A phenylalanine on an alanine-rich helix marked the binding site on the target, a ribosomal protein S18 acetylase RimI-like enzyme from Deinococcus. The binder was a nanobody, numbered here sequentially along its chain rather than by an antibody scheme. Every structure and outcome below was computed, and none was measured.

Target sequence: MTDAALPPHCTLRSATSSDAALLARFRALMFQDMGAPLEDGTEAFWAAHFSGAVAEGGYRAVIAEVSGEAVACAGLMVFPTIPTPGDPSGRRAHIQGVYTVPEQRGRGLASAVTRAALRLAQAEGIGSANLNASVMGAGVYERMGFTPAKAPEYRLNLREATL

Starting nanobody: EVQLQASGGGFVQPGGSLRLSCAASGSISSLPVVGWFRQAPGKEREFVSAIITRGSDDSYYADSVKGRFTISRDNSKNTVYLQMNSLRAEDTATYYCAPIKAYFKRSAYDYWGQGTQVTVSS

The predicted pose of the binder on its target:
Amino acid sequence: MTDAALPPHCTLRSATSSDAALLARFRALMFQDMGAPLEDGTEAFWAAHFSGAVAEGGYRAVIAEVSGEAVACAGLMVFPTIPTPGDPSGRRAHIQGVYTVPEQRGRGLASAVTRAALRLAQAEGIGSANLNASVMGAGVYERMGFTPAKAPEYRLNLREATL
Amino acid sequence: EVQLQASGGGFVQPGGSLRLSCAASGSISSLPVVGWFRQAPGKEREFVSAIITRGSDDSYYADSVKGRFTISRDNSKNTVYLQMNSLRAEDTATYYCAPIKAYFKRSAYDYWGQGTQVTVSS
Repeated sequence: MTDAALPPHCTLRSATSSDAALLARFRALMFQDMGAPLEDGTEAFWAAHFSGAVAEGGYRAVIAEVSGEAVACAGLMVFPTIPTPGDPSGRRAHIQGVYTVPEQRGRGLASAVTRAALRLAQAEGIGSANLNASVMGAGVYERMGFTPAKAPEYRLNLREATL
Repeated sequence: EVQLQASGGGFVQPGGSLRLSCAASGSISSLPVVGWFRQAPGKEREFVSAIITRGSDDSYYADSVKGRFTISRDNSKNTVYLQMNSLRAEDTATYYCAPIKAYFKRSAYDYWGQGTQVTVSS
């Protein structure tokens, strides 16, 4: 059963390491959309990382295609955690890199690739997942059952910190 | 540790061509990505081009060189090449090849080895 109807001529597939350049391109476009343009060369570095990470299983991705053209993706990373009563699996999935090309937005593709990535995690017995939602994307994830964090994440730049 | 050495620079007129070589001291495919960078006097180093050395050989170019420069590799010679066509005065710089690192700022790279000088002047 599909969780939502896909647009006409849309299919989902798992990424392989041969998709590394595509994943790097989508990540670059996602940062550009968020107003964070990247230095030349960053996309090449991401392509190198995705090639290794996908081949070794450290990064997984689902790609949506419309008429054979890749138009959306979602990534999945798995982290070890200390088991809790609410999640005894000792692993947590982090969904990242959810991106849909502008001309295909508003058609449920972000939800579709995210659900497919969550199903991969669920099939492995992983008990919880999280993500960082953009302002535009938060409603999509709340409708899937994600809840907003109750407190903000605090960050410290350890390269510059005096401790 | 595989070291990279750039060579093949020279003096050329505008519109001319040069081919640079980046020779590795060992297997080039042990470095996932190899990049070309350049630095003109009084300017920061900037990205020029890069190539994946394992599996796919996808290539990347700075906007300022797209359509004019072509990066390639020959793994049997452990060498990456940069074919520079339609050279312009603003391409004048010292060119370096190096492994790509995960930094957003080029000035954070430590060692570039010797570069090769490209001078484009009439």

That phenylalanine, target Phe45, lay among Ala44, Ala47 and Ala48, just after an acidic loop of Glu39, Asp40 and Gly41. Initially, binder Ile100 in CDR3 rested on Phe45, and binder Val33 in CDR1 on Ala44 and Ala48. CDR2 reached target Ala21 and Ala47. From the nanobody framework, Phe47 and Ala62 met the acidic loop, while Tyr60 covered target Glu43 and Ala44. Each step edited the best design so far, the incumbent, and was compared with it.

Step 1 made p.Lys105Arg in CDR3, where the lysine had a backbone hydrogen bond with target Glu39. Computed binding went up, and the variant became the incumbent. Arg105 lay against target Phe45 instead, suggesting that its flat guanidinium group suited the aromatic surroundings better than the lysine's amine.

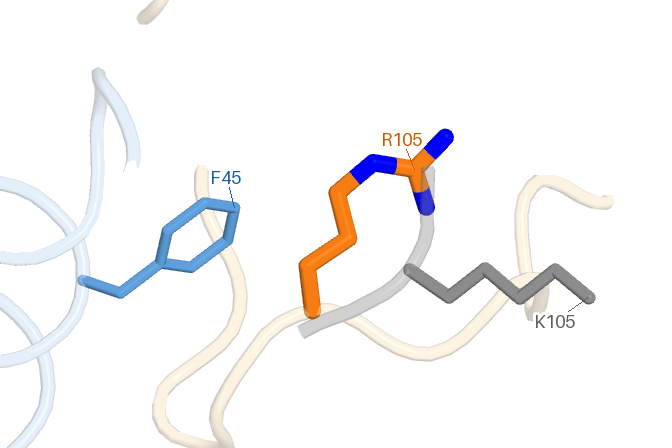
The edit p.Lys105Arg beside target Phe45, with the old side chain gray (overlaid on the new pose), the new one orange and the target blue. Throughout, dashed lines are the polar contacts of just the one model drawn; only those that persist from model to model count as bonds in the text.

Step 2 introduced p.Ala102His at a CDR3 alanine that grazed target Phe45, Ala48 and His49. Computed binding held about level, so the incumbent stayed. His102 settled against target His49, a contact that apparently offered little net benefit.

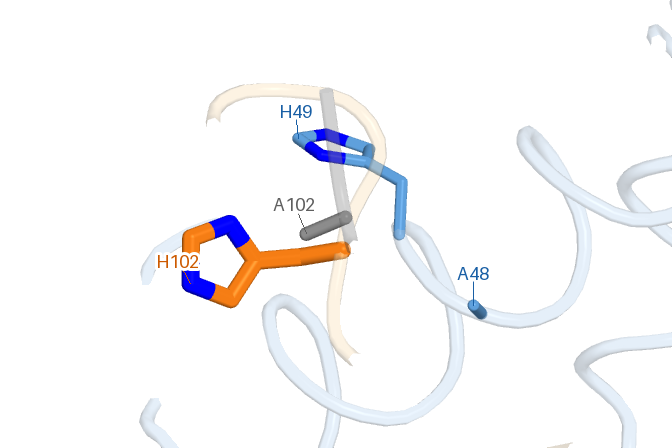
The edit p.Ala102His with target Ala48 and His49.

Step 3 combined two CDR2 edits, p.Ile52Met/p.Asp58Thr, at residues that both rested on target Ala21 in the incumbent. The modelled interface improved, and both were carried forward. Thr58 kept the Ala21 contact, Met52 brushed target Ala20, Ala21, Ala47 and Ser51, and binder Pro32 gained contact with Ser51. Removing a carboxylate from a nonpolar contact may have helped, as may methionine's flexibility, but neither edit could be credited alone.

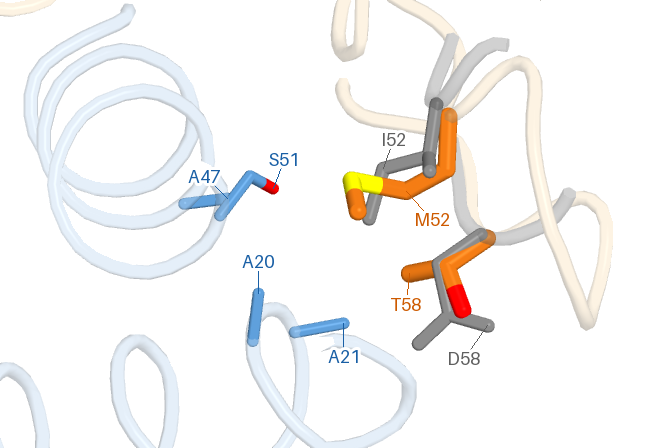
The edits p.Ile52Met/p.Asp58Thr with target Ala20, Ala21, Ala47 and Ser51.

In step 4, p.Ala50Gly/p.Ala102Phe replaced two alanines, the first just reaching target Ala44 and the second now lying against target His49. The modelled interface was about as good as before, and neither edit was kept. Gly50 had no consistent partner, and Phe102 only skimmed target Phe45. Binder Arg54 gained a hydrogen bond to target Ser51 while binder Ile100 lost contact with target Ala48, so gains and losses may have cancelled.

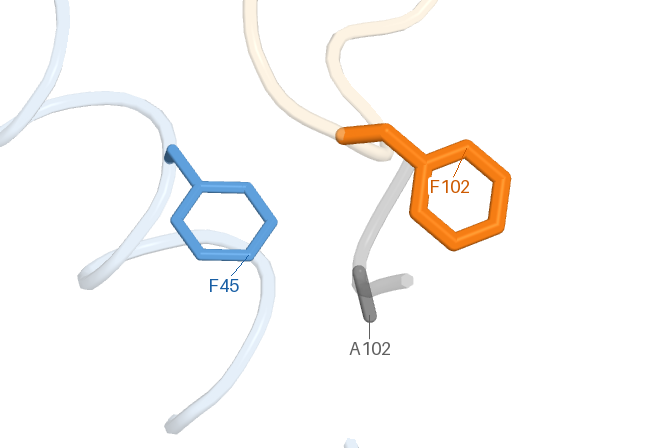
The edit p.Ala102Phe near target Phe45, with the old binder overlaid on the new pose.

Step 5 applied p.Met52Ala/p.Arg105Lys. The methionine had lightly touched target Ala20, Ala21, Ala47 and Ser51, and the arginine by now only grazed target Phe45. Computed binding went down sharply, and the pair was discarded. No reliable pose was obtained, and this step alone could not apportion the loss between shortening one side chain and reverting the other.

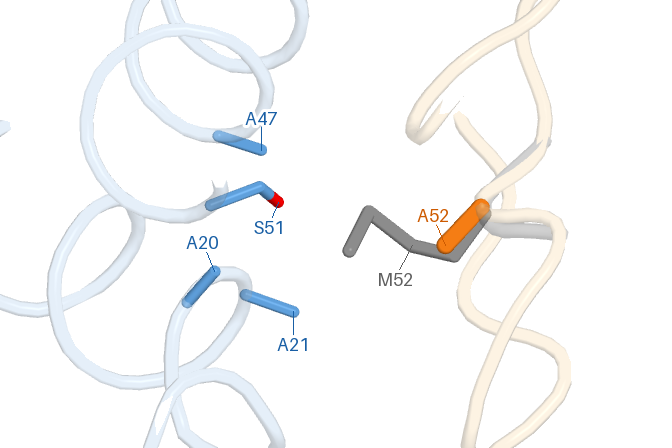
The edit p.Met52Ala, placed on the earlier pose, with target Ala20, Ala21, Ala47 and Ser51.

Step 6, p.Thr58Trp, enlarged the residue resting on target Ala21. The modelled interface deteriorated severely, and threonine was retained. The nanobody could not be placed with confidence, plausibly because an indole was too large for a space that had held aspartate and threonine.

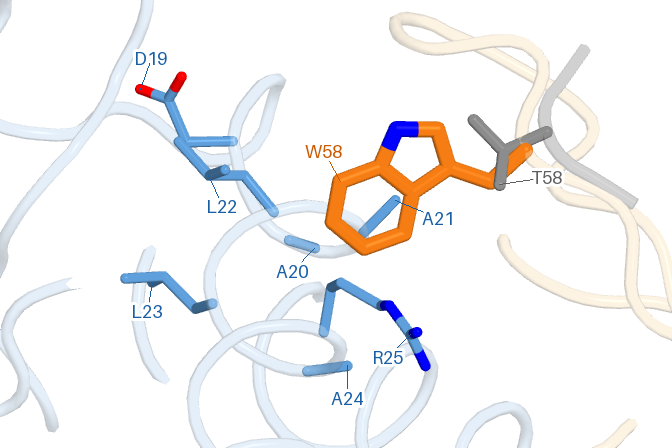
The edit p.Thr58Trp, placed on the earlier pose, with target Asp19 through Arg25.

Step 7 made p.Ala102Leu at the alanine lying against target His49. Computed binding went down steeply, and the edit was dropped. No dependable pose remained to explain the loss. Size alone seemed an unlikely cause, since histidine and, in a paired edit, phenylalanine had been tolerated; leucine's branched shape may have fitted less well than a flat ring.

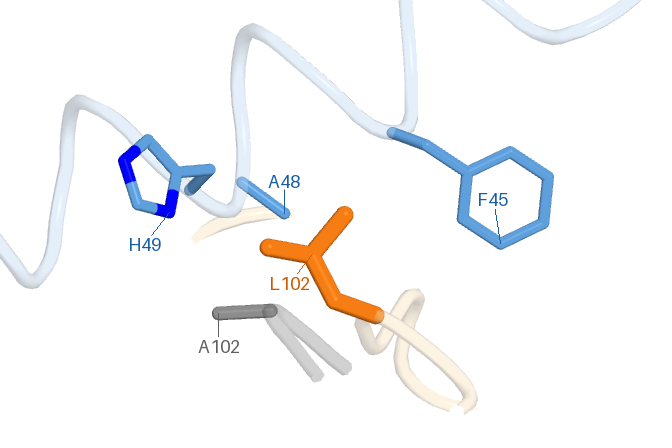
The edit p.Ala102Leu, placed on the earlier pose, with target Phe45, Ala48 and His49.

In step 8, p.Pro32Ile altered the CDR1 residue in contact with target Ser51. The modelled interface deteriorated greatly, leaving the incumbent in place. The binding geometry became uncertain, perhaps because a branched, purely nonpolar side chain was a poor neighbour for the serine hydroxyl.

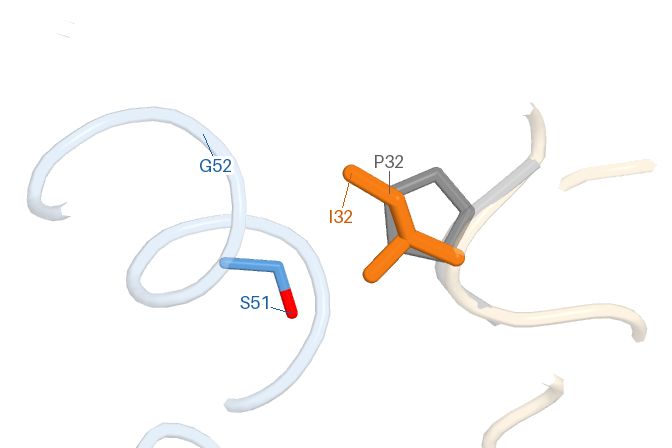
The edit p.Pro32Ile, placed on the earlier pose, with target Ser51 and Gly52.

Step 9 tested p.Met52Lys, at the side chain loosely spanning target Ala20, Ala21, Ala47 and Ser51. Computed binding went down by a wide margin, so methionine stayed. No convincing complex emerged. As the two side chains are similar in length, the likely cost was putting a charge against a largely nonpolar patch.

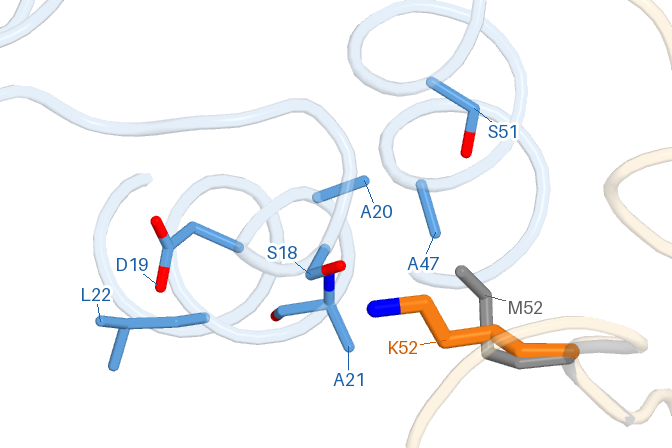
The edit p.Met52Lys, placed on the earlier pose, with target Ser18 through Leu22, Ala47 and Ser51.

Step 10 introduced p.Val33Tyr where the valine sat on target Ala47 and Ala48. The modelled interface deteriorated markedly, and the variant was set aside. Its pose could not be assigned reliably. Alanines let a partner come close to a helix, which probably left no room for a phenol ring.

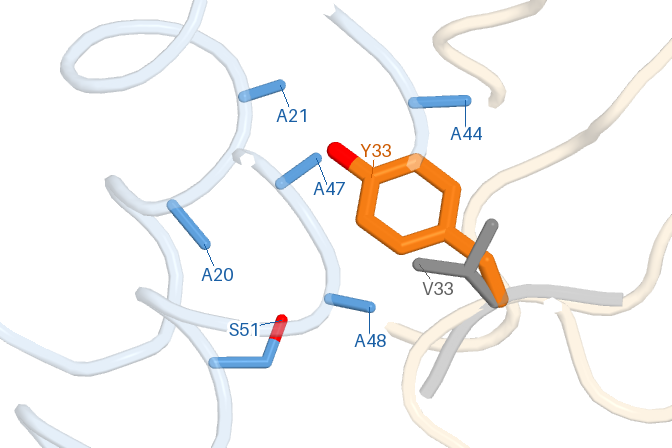
The edit p.Val33Tyr, placed on the earlier pose, with target residues including Ala44, Ala47 and Ala48.

Step 11, p.Val33His, put a smaller, more polar ring in place of the same valine over target Ala47 and Ala48. Computed binding went far down, and valine was kept. There was again no trustworthy pose; the imidazole's shape, its polarity or both may have mismatched the target's methyl groups.

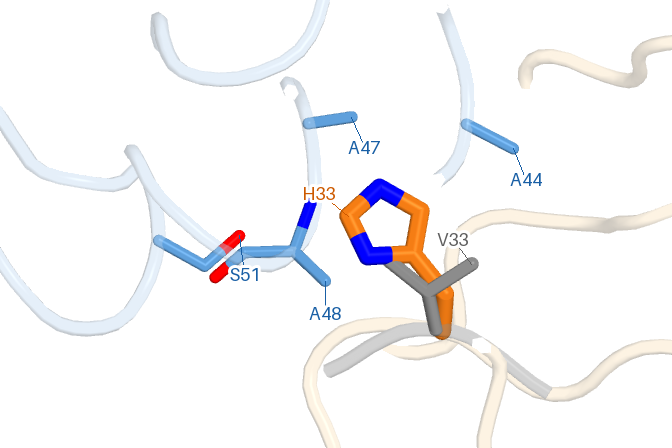
The edit p.Val33His, placed on the earlier pose, with target Ala44, Ala47, Ala48 and Ser51.

In step 12, p.Arg105Tyr replaced the arginine that skimmed target Phe45. Computed binding was essentially unchanged, and the incumbent stood. Tyr105 leaned more fully on Phe45, and the even result suggested that this position did not require a positive charge.

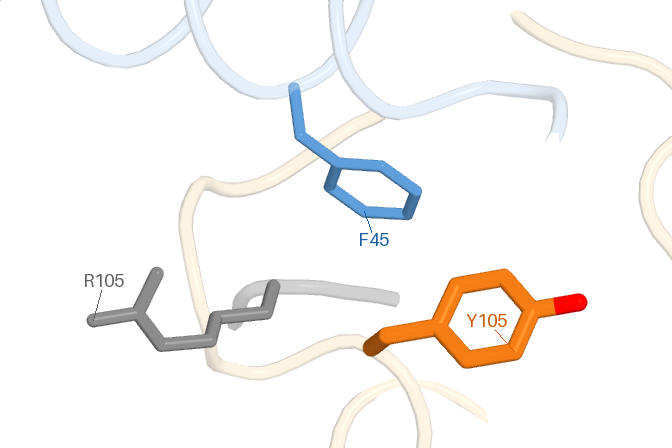
The edit p.Arg105Tyr near target Phe45, with the old binder overlaid on the new pose.

Step 13 made p.Val33Leu, adding one carbon to the side chain on target Ala47 and Ala48. The modelled interface deteriorated sharply, and the edit was rejected. The pose shifted, with Leu33 on target Ala44 and Ala48 and binder Pro32 no longer against target Ser51. Since leucine is also nonpolar, the position appeared to be constrained by size and shape.

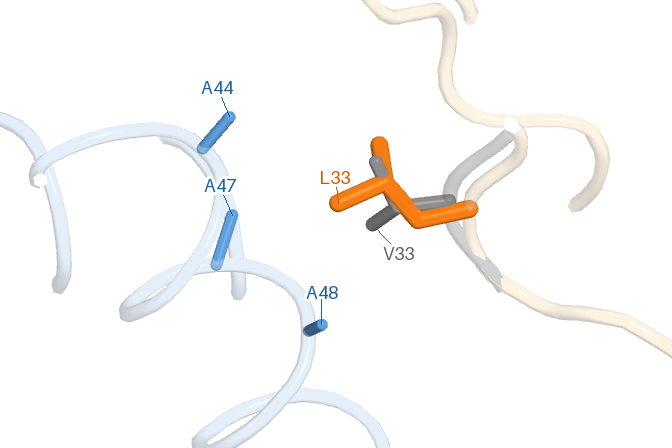
The edit p.Val33Leu with target Ala44, Ala47 and Ala48.

Step 14 applied p.Met52Ala alone, trimming the side chain that brushed target Ala20, Ala21, Ala47 and Ser51. Computed binding went down heavily, and the incumbent was retained. No credible pose was found. This edit was therefore sufficient for a loss like that of step 5, and the methionine probably filled space that mattered despite its light contacts.

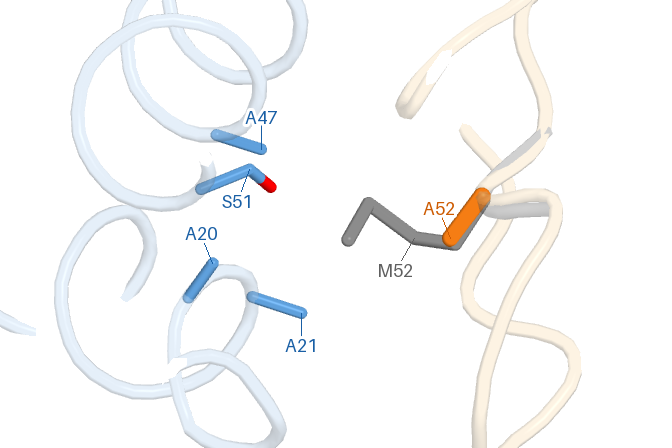
The single edit p.Met52Ala, placed on the earlier pose, with target Ala20, Ala21, Ala47 and Ser51.

Step 15 tested p.Arg105Phe at the arginine on the edge of target Phe45. The modelled interface neither improved nor deteriorated appreciably, so arginine remained. Phe105 made no persistent contact with the target, implying that direct contact from this position contributed little in this design.

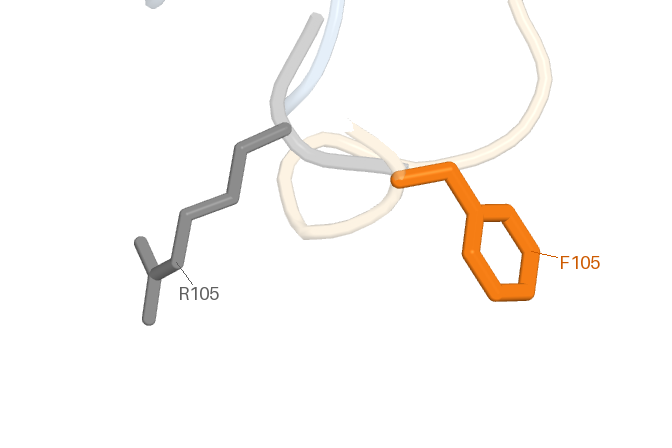
The edit p.Arg105Phe, with the old binder overlaid on the new pose and no target residue near enough to draw.

In step 16, p.Pro32His replaced the proline resting on target Ser51. Computed binding went up, giving a new incumbent. His32 lay against target Ala48 and Ser51 and formed a hydrogen bond with the serine, which neither a proline nor an isoleucine side chain could offer. Binder Met52 also closed onto target Ala47, and binder Lys101 onto target Phe45 and Ala48. In the framework, Phe47 lost contact with target Ala44, while Ala62 lost its packing and Asp63 its backbone hydrogen bond with target Asp40. The gains along the helix apparently outweighed these losses.

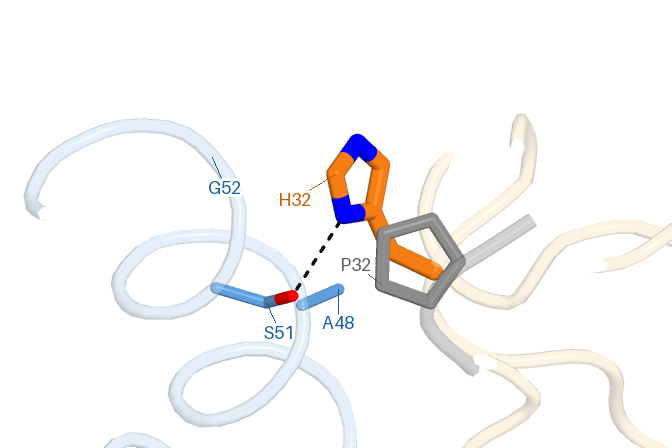
The edit p.Pro32His with target Ala48, Ser51 and Gly52.

Step 17 combined p.Val33Glu/p.Tyr103Lys. The valine had covered target Ala47 and Ala48, and the tyrosine had just reached target Glu39 and Asp40. The modelled interface deteriorated severely, and neither edit was adopted. No pose could be trusted. Burying a carboxylate against alanines was a plausible cause, given the sensitivity of binder position 33, although the lysine's effect was not isolated.

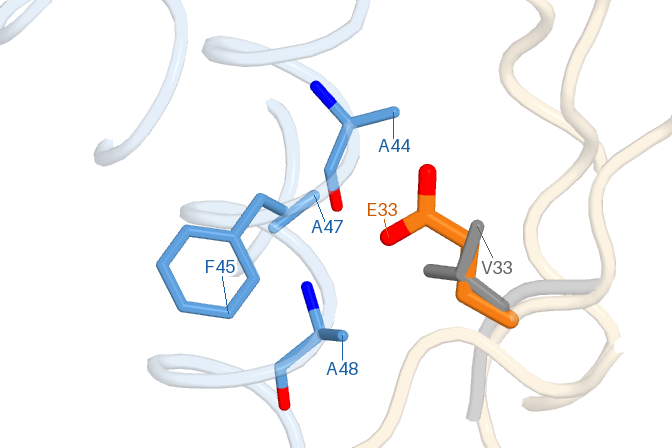
The edit p.Val33Glu, placed on the earlier pose, with target Ala44, Phe45, Ala47 and Ala48.

Step 18, p.Lys101Gly, removed a CDR3 side chain lying on target Phe45 and Ala48. Computed binding scarcely moved, and the incumbent was kept. Gly101 retained only a glancing contact with Phe45, so the lysine's packing seemed dispensable.

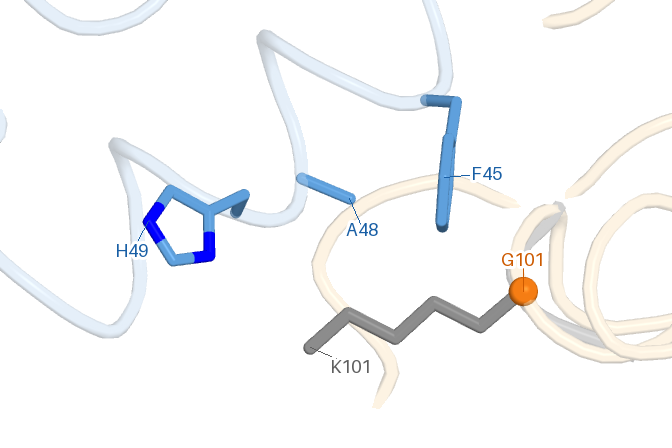
The edit p.Lys101Gly with target Phe45, Ala48 and His49.

The best design overall was that of step 16, carrying p.Pro32His/p.Ile52Met/p.Asp58Thr/p.Lys105Arg. Its computed binding was far above that of the starting nanobody, and its interface was predicted with confidence.

Final nanobody: EVQLQASGGGFVQPGGSLRLSCAASGSISSLHVVGWFRQAPGKEREFVSAIMTRGSDTSYYADSVKGRFTISRDNSKNTVYLQMNSLRAEDTATYYCAPIKAYFRRSAYDYWGQGTQVTVSS

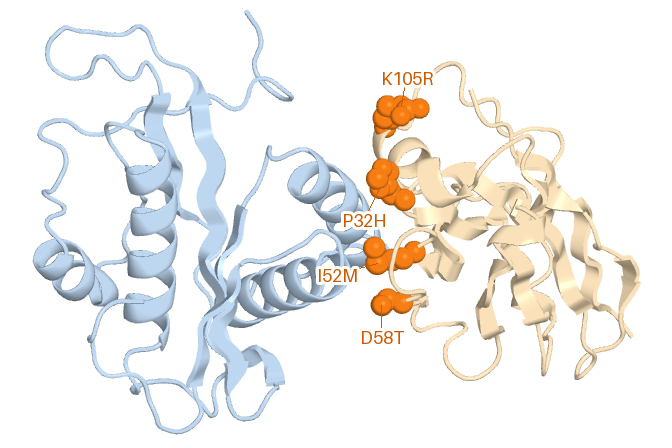
The whole final complex, with the target pale blue, the binder pale orange and side chains that differ from the start as orange spheres.

Taken together, the predictions favored a close fit to the target's alanine-rich surface. Binder position 33 called for compact, nonpolar valine over target Ala47 and Ala48, and binder position 32 did best with a histidine able to hydrogen-bond to target Ser51. In CDR2, the preferred pair was long, uncharged Met52 across target Ala21 and Ala47 with small, neutral Thr58 on Ala21. Binder Ile100 and Phe104 covered target Phe45, framework Phe47 and Tyr60 lay along the acidic loop and the start of the helix, and binder Arg106 formed a salt bridge with target Glu39. Those positions were never edited, so their importance was inferred from contacts alone, as was a possible repulsion between binder Asp63 and target Asp40.

Parts of CDR3 allowed more latitude: position 101 tolerated glycine, and at position 105, where arginine had bettered lysine, tyrosine and phenylalanine served about as well as arginine. On the binder, the predictions disfavored larger or polar residues at 33, truncation or a positive charge at 52, a bulky ring at 58, and branched aliphatic side chains such as isoleucine at 32 or leucine at 102.